Researcher: The target is a viral histone-like protein, with this sequence: MAKMMTKSATMSHLAQKTGLSKKQISEVFDETLNLACKEAKNGFVLPGFGKLVLANRKARIGRNPQTGEPIKIPAKRVCKFRLAKSLKDTVLGKK

The starting minibinder is: SNEEKLSSEEAYMLGMVMFAIAEAFAEVLVEAGNRKLAIRLLREQREYSRSFIRRFAKDGGEEIVREFSGEYDDLIARYENQ

Here is the predicted structure of the unmutated complex.
Amino acid sequence: MAKMMTKSATMSHLAQKTGLSKKQISEVFDETLNLACKEAKNGFVLPGFGKLVLANRKARIGRNPQTGEPIKIPAKRVCKFRLAKSLKDTVLGKK
Amino acid sequence: SNEEKLSSEEAYMLGMVMFAIAEAFAEVLVEAGNRKLAIRLLREQREYSRSFIRRFAKDGGEEIVREFSGEYDDLIARYENQ
Repeated sequence: MAKMMTKSATMSHLAQKTGLSKKQISEVFDETLNLACKEAKNGFVLPGFGKLVLANRKARIGRNPQTGEPIKIPAKRVCKFRLAKSLKDTVLGKK
Repeated sequence: SNEEKLSSEEAYMLGMVMFAIAEAFAEVLVEAGNRKLAIRLLREQREYSRSFIRRFAKDGGEEIVREFSGEYDDLIARYENQ
């Protein structure tokens, strides 16, 4: 049975396949995340994976996990990541 | 040593972005029938998010870590109860 790759194994694999060092791979990931945060307000496409957008989550009724009583959860700004259709289809085995 | 630190607003955005991505992938994994892997992904991303925010947030990092840890934990709990 396959196990989930560790972060180190992932970086080593990418480094080996690209000819880059693990440090260079790590820097690419760090800078991609930084760019995504800066561009999220405009929508940020991570090629092959999906699109990051900002959205407003409407106010709703939730529950206090300690007491169980209803509480109002206010509207707030959230991020959504919309996976590319081709990626979802591959993972889900569709078509 | 001379790494630029993130303002509280920037660190909060980082937390939102990291959670949004983790949530999207976890949701697909659950739909694919691999709930255990989704939960593992969320746990690992929670820890990675904590570490990243603590390292780079100028101020308010622990509050931000607490808030997003709650988001990860809520989602993990939902998937554990399916």

Modeller: All the structures and binding changes discussed here are computational predictions, not experimental observations.

Researcher: What does M16->V do to the binder?

Modeller: M16, in helix 1, lies against the target's V78 and C79. The edit is predicted to diminish binding sharply, and no reliable bound structure emerges. Valine is shorter and branches close to the backbone, so it probably cannot match methionine's reach toward that strand.

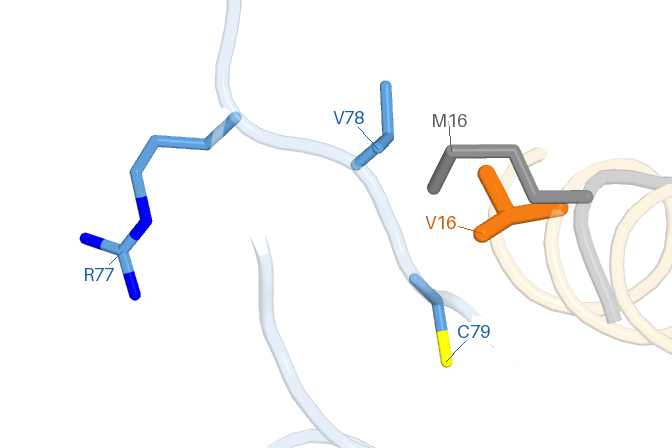
Binder edit M16->V beside target R77, V78 and C79, with the old side chain gray, the new one orange and target residues blue. Here and below, any dashes link polar atoms that lie close in one sampled model; only those that persist from model to model count as bonds in the text.

Researcher: What about A20->V + L37->W?

Modeller: The binder's A20 sits against target C79 and K80, while L37, in helix 2, touches target M4. This mutant is predicted to bind far more weakly, and its placement is uncertain. Either larger side chain could crowd the interface, but their effects cannot be separated.

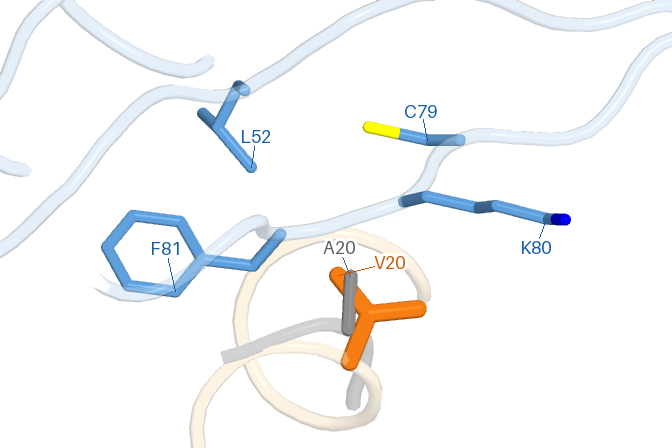
Binder edit A20->V with target L52, C79, K80 and F81.

Researcher: And F25->Y + L37->D?

Modeller: F25, in helix 1, meets the target's L83 and L87, and L37 rests on target M4. The pair is predicted to diminish binding greatly, leaving no trustworthy complex. Both edits bring polar groups to greasy contacts, where shedding water is costly, so either might be responsible.

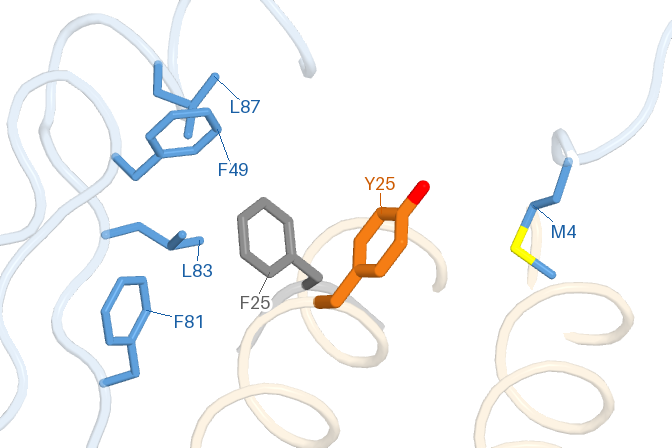
Binder edit F25->Y with target M4, F49, F81, L83 and L87.

Researcher: How does A32->R + E71->R fare?

Modeller: A32, in helix 1, only grazes target V91 and L92; E71, in helix 3, forms a salt bridge with target K76. The mutant is predicted to bind much more weakly, with no dependable arrangement of the chains. R71 may repel that lysine, or R32 may suit its hydrophobic surroundings poorly.

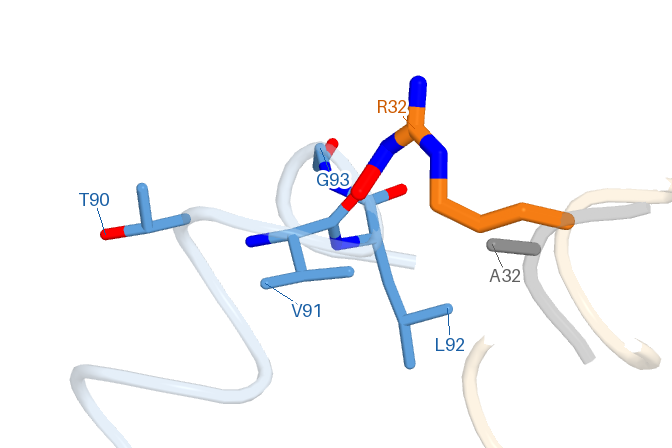
Binder edit A32->R with target T90, V91, L92 and G93.

Researcher: What happens with A32->M alone?

Modeller: Here too the alanine scarcely reaches target V91 and L92. The edit is predicted to diminish binding. Methionine does settle against both, but the binder's V28 loses target V91, E31 loses target L92, and L37 loses target M4. The added bulk may nudge the binder away from existing contacts.

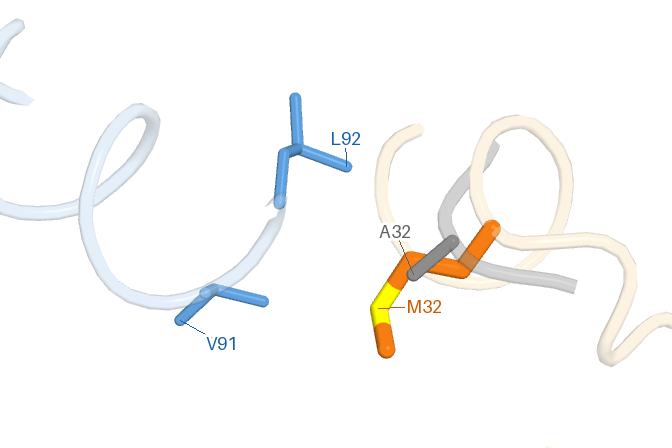
Binder edit A32->M with target V91 and L92.

Researcher: What about F25->I + E44->I?

Modeller: F25 contacts target L83 and L87, and E44, in helix 2, lies along target M4. Together the edits are predicted to diminish binding severely, and the binder cannot be placed with confidence. Losing the broad aromatic ring is a plausible cause, although the edit at 44 may contribute.

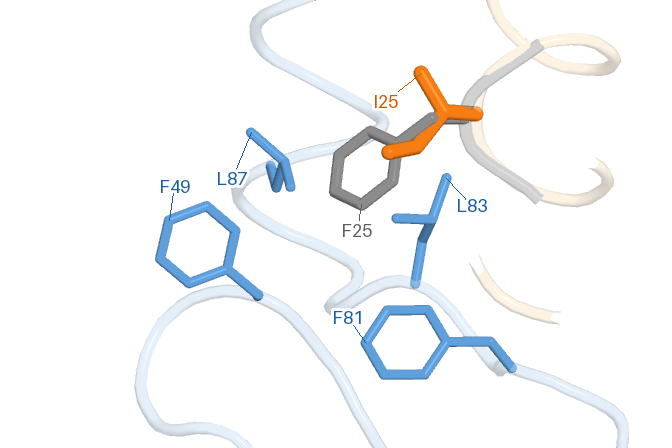
Binder edit F25->I with target F49, F81, L83 and L87.

Researcher: And the charge swap R40->E + E44->R?

Modeller: Both sit in helix 2, where R40 brushes target M4 and E44 rests against it. This mutant is predicted to bind more tightly and replaces the starting design as the incumbent. E40 now packs against M4, while R44 touches it and hydrogen-bonds to the backbone of target M4 and M5. The binder's E31 loses target L92. Arginine's long reach and hydrogen-bond donors may help secure this loop, but neither edit can be credited alone.

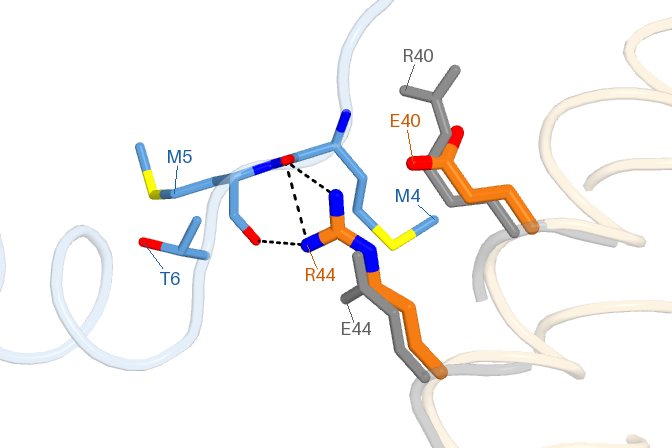
Binder edits R40->E + E44->R with target M4, M5 and T6.

Researcher: On that background, what does F52->K do?

Modeller: F52, in helix 2, leans on target L33. The edit is predicted to boost binding, so it joins the incumbent. K52 makes a salt bridge with target D30, although the binder's F25 slips off target L87. Pairing with the nearby acid seems to be worth more here than the aromatic contact.

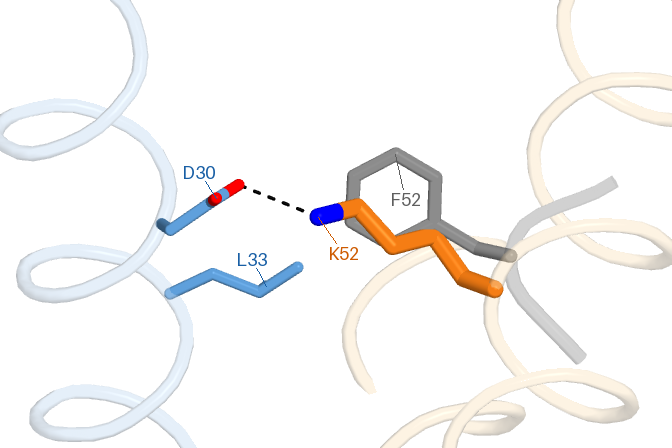
Binder edit F52->K with target D30 and L33.

Researcher: How about L14->W?

Modeller: L14, in helix 1, touches L33 and C37 on a target helix. The mutant is predicted to bind more weakly than the incumbent. Tryptophan touches the same residues, so the contacts do not explain the decline.

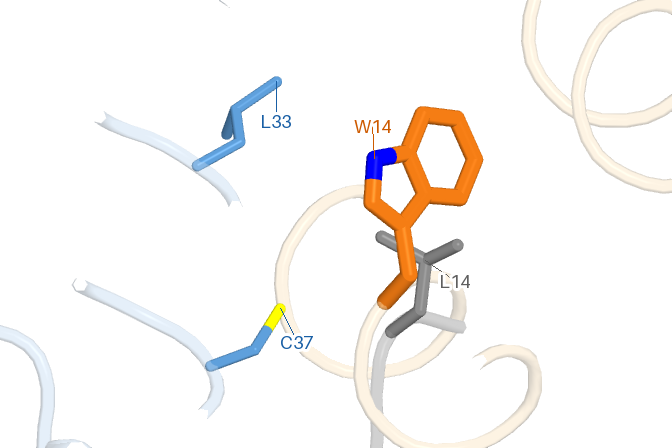
Binder edit L14->W with target L33 and C37.

Researcher: What comes of E23->D?

Modeller: E23, in helix 1, has a salt bridge to target K80. The edit is predicted to leave binding about the same, and the incumbent keeps E23. The shorter aspartate holds no steady contact with the target, which suggests that this bridge contributes little.

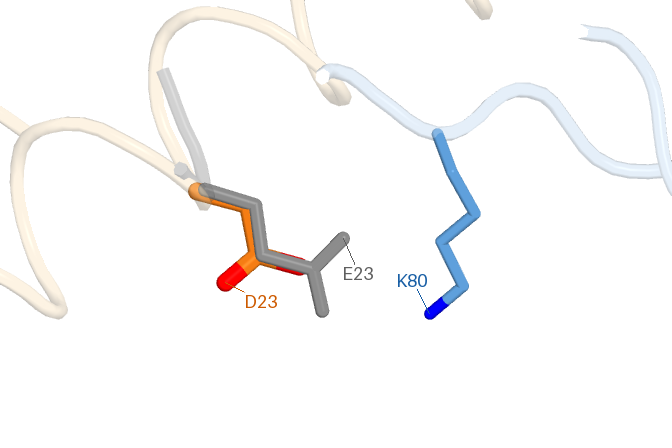
Binder edit E23->D with target K80.

Researcher: And A24->W?

Modeller: A24, in helix 1, nestles against target F81 and L83. This edit is predicted to diminish binding drastically, with no credible docked structure. A space that accommodates alanine's methyl group probably has no room for an indole ring.

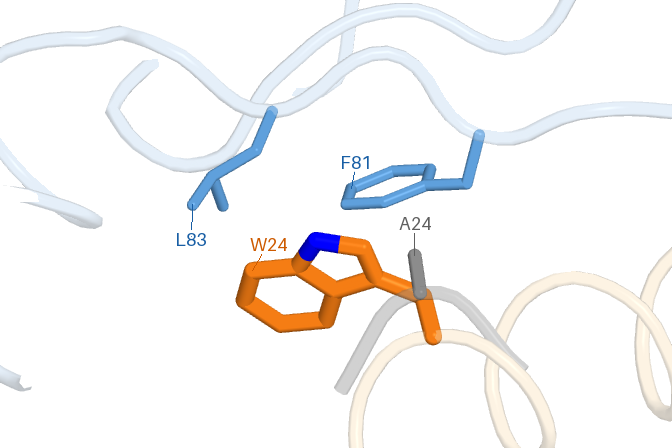
Binder edit A24->W with target F81 and L83.

Researcher: What does M16->V + F25->I give?

Modeller: In the incumbent, M16 meets target V78 and C79, and F25 meets target F49 and L83. The mutant is predicted to bind far more weakly, and its bound geometry is unresolved. M16->V was damaging by itself earlier and could account for this, so the effect of isoleucine at 25 remains unknown.

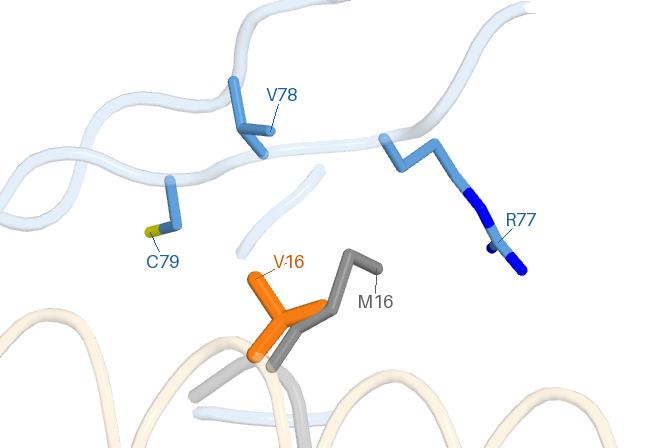
Binder edit M16->V with target R77, V78 and C79.

Researcher: What about V28->E + E71->Q?

Modeller: V28, in helix 1, contacts target L83, K88 and V91, while E71 now pairs with target R57 and K76. The combination is predicted to diminish binding steeply. E28 keeps L83 and K88 but loses V91, and Q71 has no lasting target contact. Elsewhere, binder Y12 gains a hydrogen bond to target K76, F25 regains target L87, and K52 comes near the like charge of target K7. A charge in a largely hydrophobic patch and the lost salt bridges are both plausible costs.

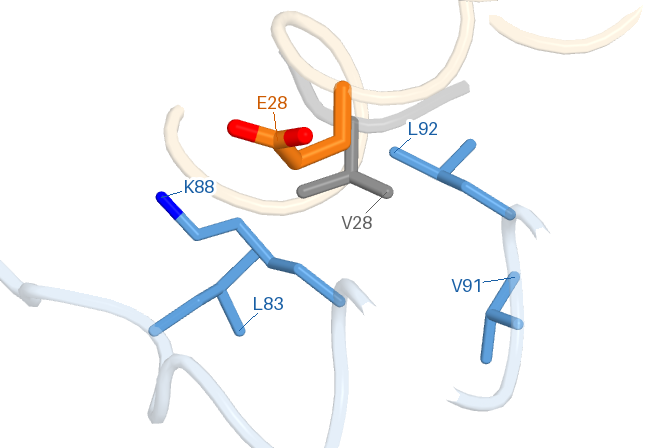
Binder edit V28->E with target L83, K88, V91 and L92.

Researcher: How does A20->Y turn out?

Modeller: A20 lies against the target strand at C79 and K80. The mutant is predicted to bind much more weakly. Tyrosine contacts target V78 and C79 instead, and the binder's M16 picks up target R77. The ring probably cannot fit alanine's space and disturbs how helix 1 sits along the strand.

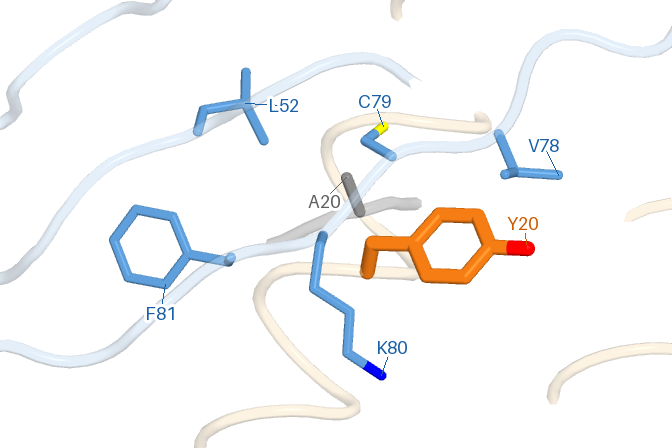
Binder edit A20->Y with target L52, V78, C79, K80 and F81.

Researcher: And V28->L?

Modeller: V28 sits among target L83, K88 and V91. The edit is predicted to boost binding and is carried into the incumbent. Leucine keeps those contacts and extends to target L92, while the binder's F25 recovers target L87. A slightly longer hydrophobic side chain seems to fill this patch more completely.

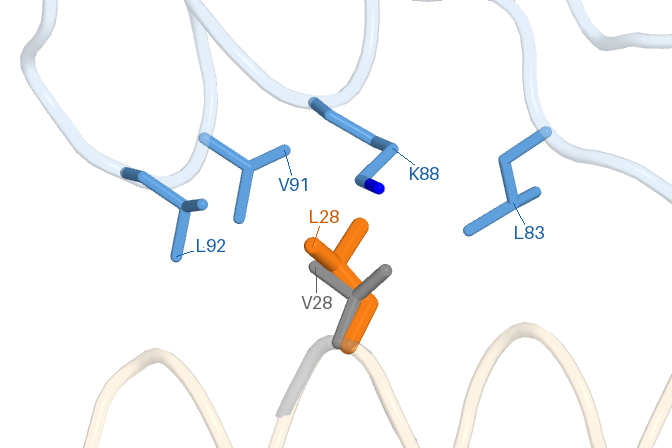
Binder edit V28->L with target L83, K88, V91 and L92.

Researcher: What does A24->L do?

Modeller: A24 still faces target F81 and L83. This mutant is predicted to bind far more weakly than the incumbent, and no convincing complex forms. Since leucine and tryptophan both fare badly here, lack of space is the likely reason.

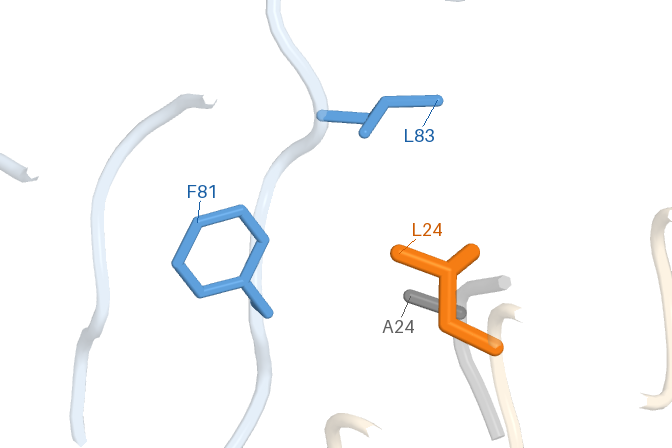
Binder edit A24->L with target F81 and L83.

Researcher: Which design is best overall?

Modeller: The incumbent carrying V28->L + R40->E + E44->R + F52->K. It is predicted to bind far more tightly than the starting design, with a confidently modelled interface.

Its sequence is: SNEEKLSSEEAYMLGMVMFAIAEAFAELLVEAGNRKLAIELLRRQREYSRSKIRRFAKDGGEEIVREFSGEYDDLIARYENQ

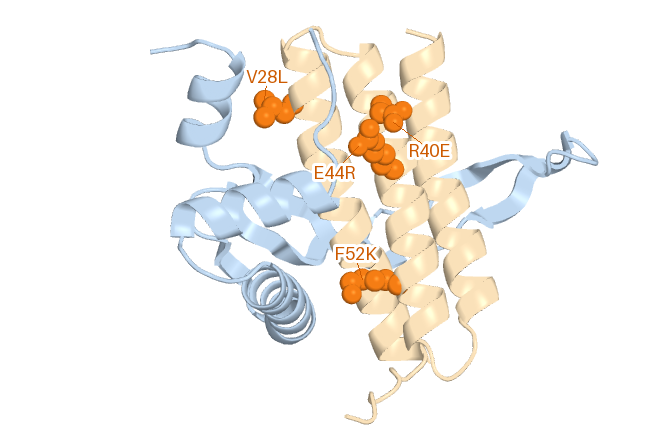
The whole final complex, with the target pale blue, the binder pale orange and side chains that differ from the start as orange spheres.

Researcher: What does this target want from a binder?

Modeller: The predictions favor a closely fitted hydrophobic face on helix 1. The binder's M13, L14, V17 and M18 cover the target's L33, C37, L52 and L54, and binder I21 meets target F81, though of these binder positions only 14 is varied. Along that face, the preference is for flexible methionine at 16, small alanines at 20 and 24, and leucine at 28. F25 spans target F49, L83 and L87 and seems worth keeping, although it is only ever changed alongside another position.

Around this core, the predictions favor E40 and R44 together beside target M4, where both pack in the final model, without the earlier backbone hydrogen bonds. They also favor lysine at 52, which ends up pairing with target D30 while touching target L33. On helix 3, the acidic E67 and E71 complement target K76, with E71 also reaching target R57.

The predictions argue against bulk at binder positions 20 and 24, tryptophan at 14, valine at 16 and methionine at 32. Less certainly, because the evidence comes from paired edits, they discourage placing a charge at 28 or 37 and removing the acid at 71.